Supplementary Note: Sequential mutation of a nanobody against a C-type lectin domain-containing protein

Target, C-type lectin domain-containing protein from Cyprinodontoidei: MAAGLVFTLVLGLSFGLWDGADAGCQLRAPTKLDCPAGWSWFERRCFVFVRYKKSWAAAEKYCLSLDSHLASYHSAEEYKFIRNLVHQATGKHTETWIGGYDSAQERTWFWSDGSKFMVTNWGPGEPNNGRGIEDCMDINIKGQDNVNDDDCAKKLPFICVIPV
Starting binder, a nanobody of 118 residues: EVQLVESGGGLVQPGGSLRLSCAASGYTSSILYMGWYRQAPGKGREFVAAINSGGNTAYADSVKGRFTISRDNSKNTVYLQMNSLRAEDTAVYYCAAFALIGDASKYWGQGTQVTVSS

This is the structural model for those sequences.
């Protein structure tokens, strides 16, 4: 009876590797170690910069293939983190797709991940929204600290995000 | 492709109510948001309301507090409940969807007429 119980716990642990010694099955707060390899942690979310240049829609589909979305941000700190992620990956503030789109109306933004768009900390200039085909959000246009709408067909590198 | 079919327009007295419906068909799983626009005679098309895949809504200032957008994901249908209607709400109302098809495309319905007159 006791030996069978020990074997069952050992076999169960082979399927749940990160808590291998803890038979109590306690839930714990996620940490940066819970991000997939190569992804960067920020406040319970994991981000990755993808160097492949894709249209906005193709970039979102790529992120979806990784069970993720194009990156959203929900604070000025998270926006700054995203800019720093791009800088760390490329050595400069490279123009990069993120998950915002405003095809409904100029300055009416949504996130592709469906989360609420509440942060309005645009750079000194508001996004240059006005042409009927520029409905997708990028950052770092001309290296500047601005969020901008751009032609969704433009091919840019991008950032995926997944919650932990 | 995505196809959009509006219904529910009509003639109504000031202060009255109407409910517009827009049914989407085709590649509906690719839709990021659906919404309503309107075009009064002699004017450009203007935004009214939108709802995204997560249920977040946006409204034009001119309709806040009077109009409510909602959706029924099981039927791929969005609704616009229009209350306290005014003469300036008279327009053709168009349903729109933004979808991950090609390089991300906006699709339009045929429009439904709303007329507010005493």
């Amino acid at each position: 009876m006791a030996a069978g119980l020990v074997f069952t716990l050992v076999l169960g642990l082979s399927f749940g590797l990160w808590d291998g010694a803890d038979a109590g099955c306690q839930l714990r707060a996620p940490t940066k170690l819970d991000c997939p390899a190569g992804w960067s942690w920020f406040e319970r979310r994991c981000f990755v910069f993808v160097r492949y240049k894709k249209s906005w829609a193709a970039a979102e589909k790529y992120c979806l293939s990784l069970d993720s979305h194009l990156a959203s941000y929900h604070s000025a700190e998270e926006y700054k983190f995203i800019r720093n992620l791009v800088h760390q990956a490329t050595g400069k503030h490279t123009e990069t797709w993120i998950g915002g789109y405003d095809s409904a109306q100029e300055r009416t933004w949504f996130w592709s991940d469906g989360s609420k768009f509440m942060v309005t900390n645009w750079g000194p200039g508001e996004p240059n929204n006005g042409r009927g085909i520029e409905d997708c959000m990028d950052i770092n246009i001309k290296g500047q600290d601005n969020v901008n709408d751009d032609d969704c067909a433009k091919k840019l590198p991008f950032i995926c995000v997944i919650p932990v | 492709e995505v196809q959009l079919v509006e219904s529910g327009g009509g003639l109504v007295q000031p202060g009255g109510s109407l409910r517009l419906s827009c049914a989407a068909s085709g590649y509906t799983s690719s839709i990021l948001y659906m919404g309503w626009y309107r075009q009064a005679p002699g004017k450009g098309r203007e935004f009214v309301a939108a709802i995204n895949s997560g249920g977040n809504t946006a409204y034009a200032d001119s309709v806040k507090g009077r109009f409510t957008i909602s959706r029924d994901n099981s039927k791929n249908t969005v609704y616009l409940q229009m209350n306290s209607l005014r003469a300036e709400d008279t327009a053709v109302y168009y349903c729109a969807a933004f979808a991950l098809i090609g390089d991300a495309s906006k699709y339009w319905g045929q429009g439904t007429q709303v007329t507010v007159s005493s």

These are computer predictions throughout: both the structures and the outcomes come from a model's own judgement of the interface, and nothing here is measured. Residues are numbered sequentially along each chain shown.

The site on the target combines a helix (W56, A57, E60, K61, L64), strands bearing Y101, T108, F110 and W111, and loops that include S55, S103, G114, S115 and E134. In the starting binder, CDR1 places L32 against target W56 and Y101, and Y33 against Y101, S103 and F110. CDR2 rests A50, N52 and A58 on F110, while N56 hydrogen-bonds to the backbone of G114 and S115. CDR3 sets F98 against Y101, L100 against W56, A57 and E60, and D103 within hydrogen-bonding reach of S55. Each design below is compared with the reference, the best design so far; at first this is the starting binder.

1. Design 1 carries L32P in CDR1 with N52E and S53Y in CDR2. Predicted affinity decreases greatly, and the reference stays. In the reference, L32 covers target W56 and Y101 and its backbone hydrogen-bonds to Y101; N52 lies on F110, and S53 only grazes S112 and G114. The variant has no reliable modelled placement, so its new contacts cannot be read. One possible reason is that proline, smaller than leucine, covers the two aromatic residues less well.

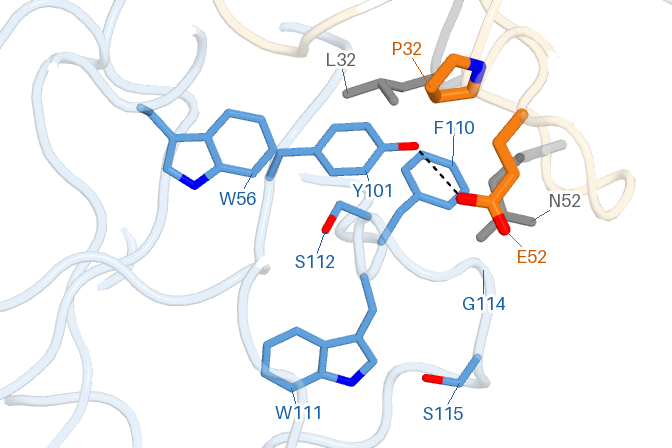
Close-up of L32P and N52E near target W56, Y101 and F110, with the old side chains gray, the new ones orange and the target's residues blue. Throughout, dashed lines are the polar contacts of just the one model drawn; some don't hold up in repeat predictions, and the text doesn't count them.

2. Design 2 carries three CDR2 mutations, N52D, S53R and A58K. It is predicted to improve binding, and it becomes the new reference. D52 keeps the contact with target F110, R53 comes only loosely near H69, and K58 touches T108 as well as F110. Elsewhere, G102 gains a backbone hydrogen bond to K61, while Y37 loses its bond to A104. The longer lysine side chain probably accounts for the added reach to T108, but the three mutations are not separated.

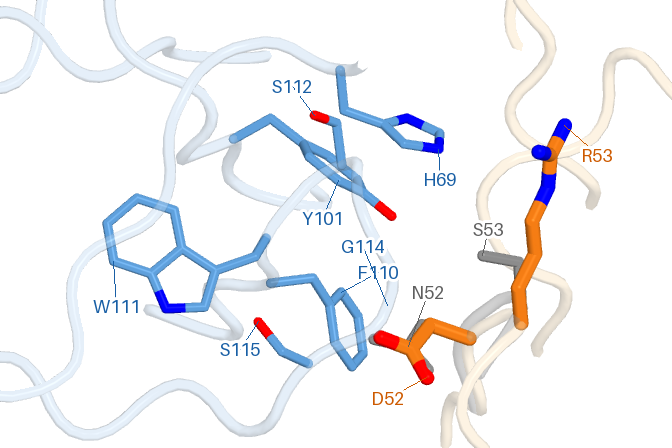
Close-up of N52D and S53R, with target H69, F110, S112 and G114 among the residues drawn.

3. Design 3 carries L32I in CDR1 and D52E in CDR2. Binding is predicted to be strongly impaired, so the reference is kept. L32 had covered target W56 and Y101, and D52 had rested on F110; neither replacement is placed with confidence. Both mutations preserve chemical character, greasy for greasy and acidic for acidic, so side-chain shape or length may matter here as well as polarity.

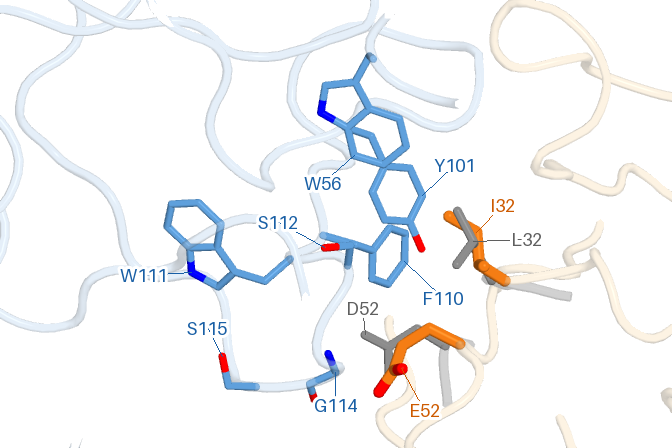
Close-up of L32I and D52E beside target W56, Y101 and F110.

4. Design 4 carries N56L in CDR2 with F98M and A104K in CDR3. Predicted affinity falls by a large margin, and the reference does not change. N56 had made hydrogen bonds to the backbone of target G114 and S115 and touched F110, F98 had sat against Y101 and E134, and A104 had come only loosely near A57. The model gives no trustworthy position for the new side chains. Leucine cannot form side-chain hydrogen bonds, which may be part of the cost.

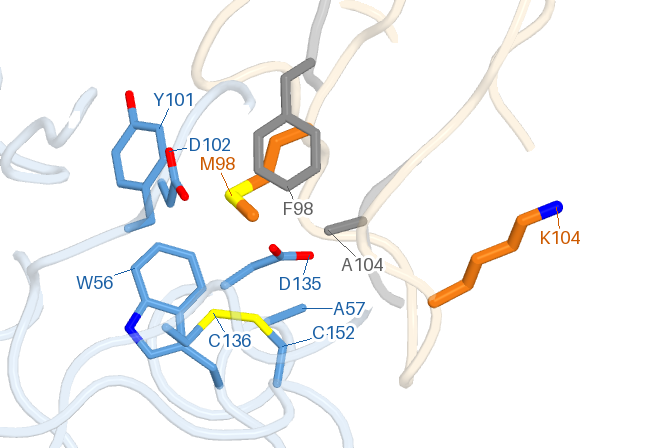
Close-up of F98M and A104K, with target A57 and Y101 among the residues drawn.

5. Design 5 carries L32T in CDR1 and F98L in CDR3. It is predicted to bind much less well than the reference, which remains in place. Both original residues meet target Y101, with L32 also on W56 and F98 also on E134. The variant's interface is too uncertain to show what replaces these contacts. Threonine is smaller and more polar than leucine, so it is likely a poorer cover for the aromatic surface; F98L may contribute too.

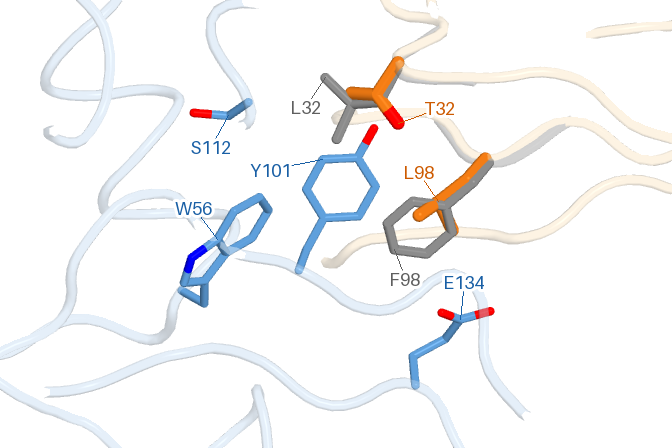
Close-up of L32T and F98L, the variant laid onto the earlier design's pose, with target W56, Y101, S112 and E134.

6. Design 6 carries R53K and K58D, both in CDR2. Predicted affinity decreases, though less drastically than in design 5, and the reference stands. K53 gains a hydrogen bond to the backbone of target S112 and touches D113, where R53 had only neared H69. D58 hydrogen-bonds to T108 but gives up the contact with F110 that K58 had made. On paper the exchange looks even or favorable, so the contacts do not explain the decline.

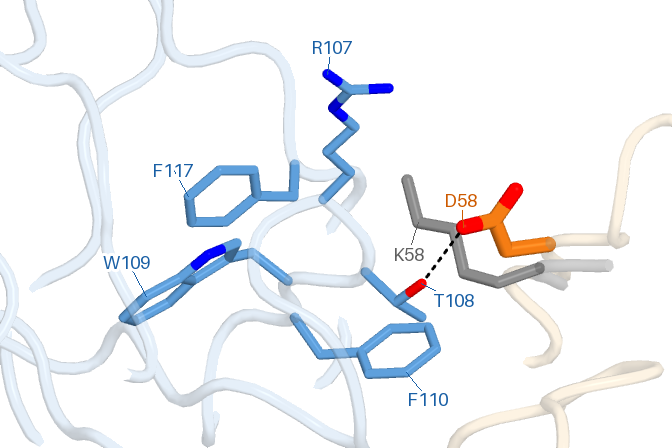
Close-up of K58D, with target T108 and F110 among the residues drawn.

7. Design 7 carries Y33F in CDR1 and L100G in CDR3. The combination is predicted to impair binding severely, leaving the reference as it was. F33 still lies on target Y101 and S103 but no longer on F110. G100 has no lasting contact, whereas L100 had covered A57 and E60, and the backbone hydrogen bond from G102 to K61 disappears. Glycine has no side chain with which to cover the helix, a likely contributor to the loss.

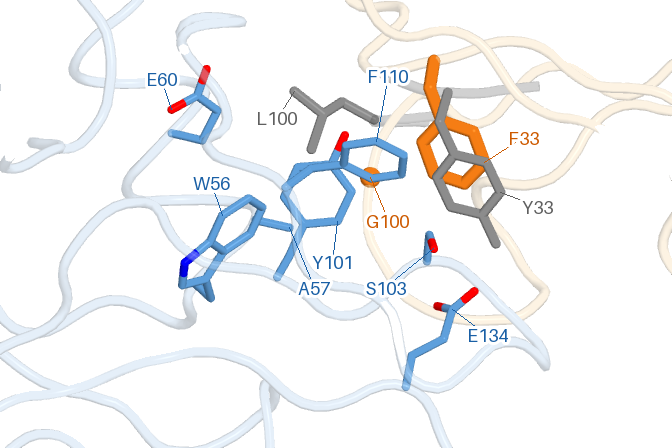
Close-up of Y33F and L100G, with target A57, E60, Y101 and F110 among the residues drawn.

8. Design 8 carries L100S and K106T, both in CDR3. A large drop in affinity is predicted, and the reference is retained. L100 had rested on target A57 and E60, and K106 had hydrogen-bonded to the backbone of S103. Neither new residue is modelled reliably. Serine is smaller and more polar than leucine, so it probably covers the helix less well, although the share owed to K106T is unknown.

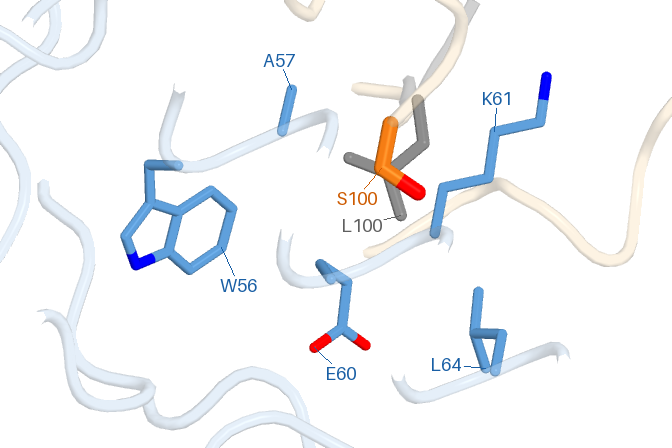
Close-up of L100S beside target W56, A57, E60, K61 and L64.

9. Design 9 carries L100F and A104H, again in CDR3. Predicted affinity is far lower, and the reference holds. F100 keeps A57 and E60 on the target and adds L64, so it touches more than L100 did. H104, however, makes no lasting contact, and the G102 backbone hydrogen bond to K61 is lost. The bulk of the new rings may disturb the loop, but the design does not show which mutation is responsible.

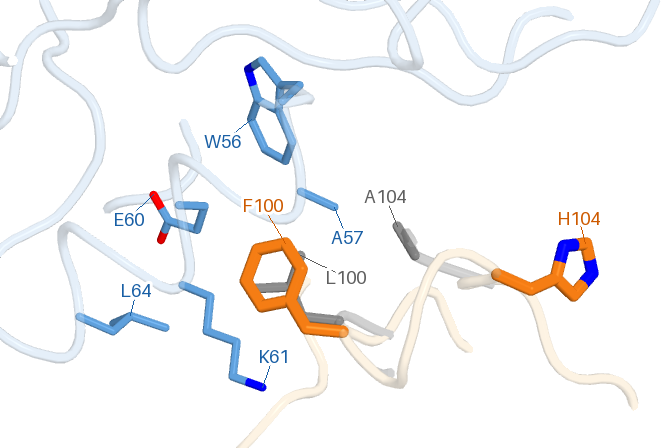
Close-up of L100F and A104H beside target W56, A57, E60, K61 and L64.

10. Design 10 carries A104G and S105K in CDR3. Predicted affinity increases, and this design is the new reference. G104 stays only loosely near target A57, as A104 was, and position 105 has no lasting contact either before or after. The direct contacts therefore do not explain the gain, nor can it be assigned to one mutation.

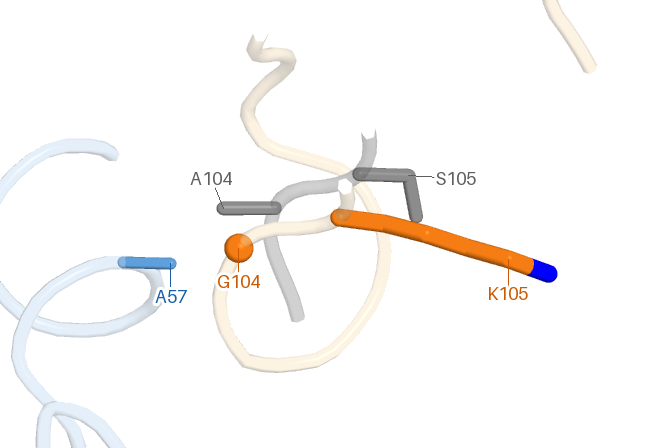
Close-up of A104G and S105K near target A57.

11. Design 11 carries L32I in CDR1 and D52L in CDR2. Its predicted binding is much weaker, and the reference is unchanged. The side chains at stake are L32, on target W56 and Y101, and D52, on F110; their replacements have no dependable placement. Leucine removes the negative charge at position 52, which may matter, but L32I changes at the same time.

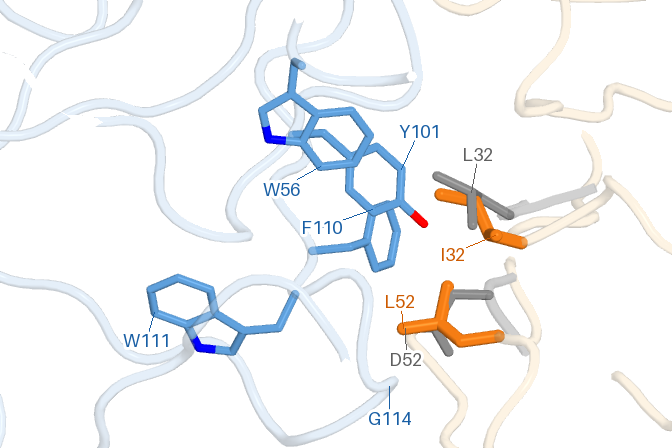
Close-up of L32I and D52L, with target W56, Y101 and F110 among the residues drawn.

12. Design 12 carries Y33L in CDR1 and A50P in CDR2. It is predicted to improve binding and replaces the reference. L33 keeps target Y101 and F110 while giving up S103, and P50 stays on F110. Nearby, F47 leaves T108 and K58 leaves F110. Leucine's nonpolar side chain plausibly suits the two aromatic residues, but the gain belongs to the pair of mutations as tested.

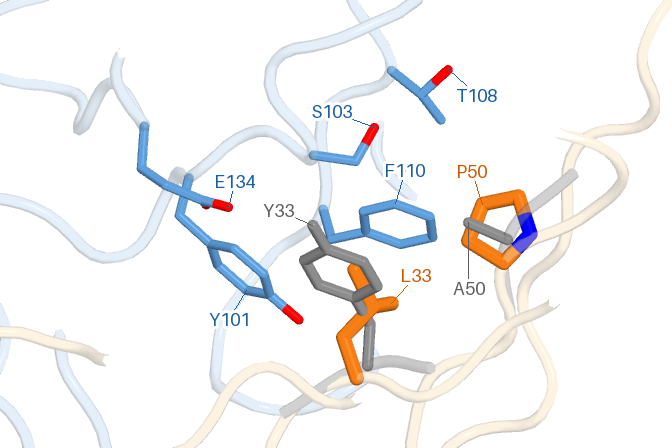
Close-up of Y33L and A50P, with target Y101, S103 and F110 among the residues drawn.

13. Design 13 carries D52S in CDR2 with L100Q and G102S in CDR3. Predicted affinity decreases sharply, and the reference stays. D52 had lain on target F110, L100 had covered A57, E60 and K61, and G102 had only approached A57 and K61. No confident contacts replace them. Glutamine is more polar than leucine, so it may cover the helix less favorably, but three mutations share the result.

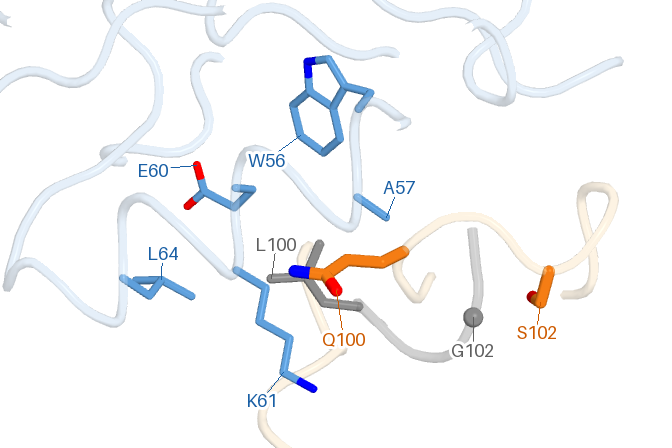
Close-up of L100Q and G102S beside target W56, A57, E60, K61 and L64.

14. Design 14 carries L32S in CDR1 and D52S in CDR2. Binding is again predicted to be far poorer, and the reference is kept. The reference has L32 on target W56 and Y101 and D52 on F110, while the model leaves both serines without a clear position. Serine is small and polar, so it likely offers little cover for W56 and Y101; the effect of D52S is not isolated.

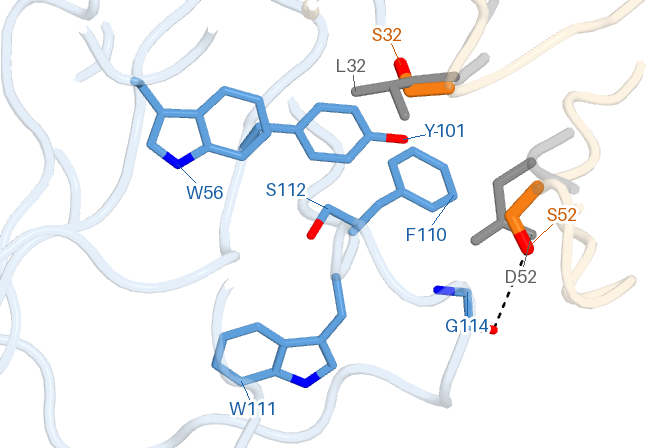
Close-up of L32S and D52S, with target W56, Y101 and F110 among the residues drawn.

15. Design 15 carries L32P in CDR1 with L100F and D103E in CDR3. It is predicted to impair binding, by a plain rather than a large margin, and the reference stands. P32 barely reaches target Y101, and F100 keeps only a loose approach to K61. E103 trades the hydrogen bond to S55 for a salt bridge with K61 and contact with A57. F98 also leaves Y101, and K106 loses its salt bridge with E134. The new charge pair apparently does not make up for the contacts lost.

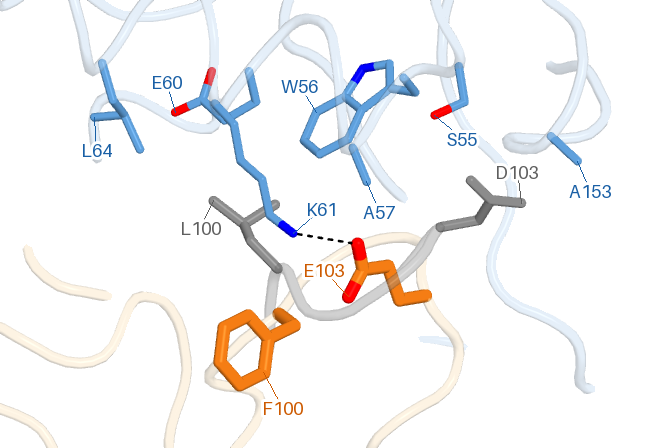
Close-up of L100F and D103E, with target S55, A57, E60 and K61 among the residues drawn.

The best design overall is design 12, predicted to bind far better than the starting binder. It differs from it by Y33L, A50P, N52D, S53R, A58K, A104G and S105K.

Final binder: EVQLVESGGGLVQPGGSLRLSCAASGYTSSILLMGWYRQAPGKGREFVAPIDRGGNTKYADSVKGRFTISRDNSKNTVYLQMNSLRAEDTAVYYCAAFALIGDGKKYWGQGTQVTVSS

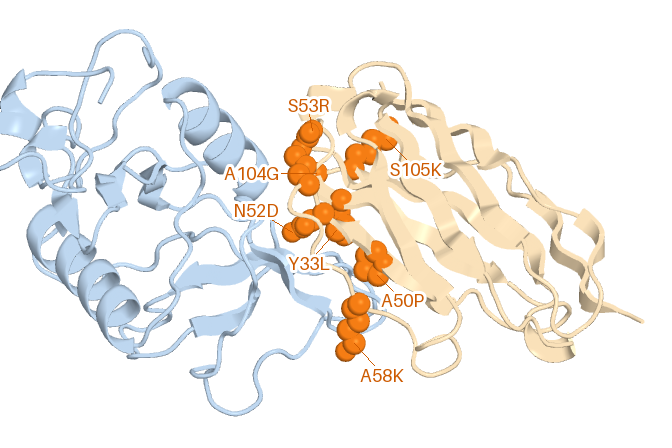
The whole final complex, with the target pale blue, the binder pale orange and the side chains that differ from the start shown as orange spheres.

What this target wants from a binder, as far as the predictions show, is a greasy CDR1 and CDR3 around a polar CDR2 anchor. At position 32 they favor leucine, against W56 and Y101: proline, isoleucine, threonine and serine all appear in weaker designs, though always beside other mutations. Position 33 tolerates leucine on Y101 and F110, so tyrosine's hydroxyl is not essential there. Position 100 favors leucine over the helix at A57 and E60; glycine, serine and glutamine accompany large losses, and phenylalanine does no better even when it touches more.

In CDR2, aspartate at 52 is the favored partner for F110, with glutamate, leucine and serine all found in weaker designs. N56 is worth keeping for its hydrogen bonds to G114 and S115, and lysine at 58 looks preferable to aspartate. In CDR3, F98 on Y101, D103 on S55 and K106 beside E134 are best left alone, although each was changed only in company. The advice is therefore to avoid small or polar replacements at 32 and 100, and not to count contacts alone: added ones accompany losses, and one gain comes with almost no change in contact.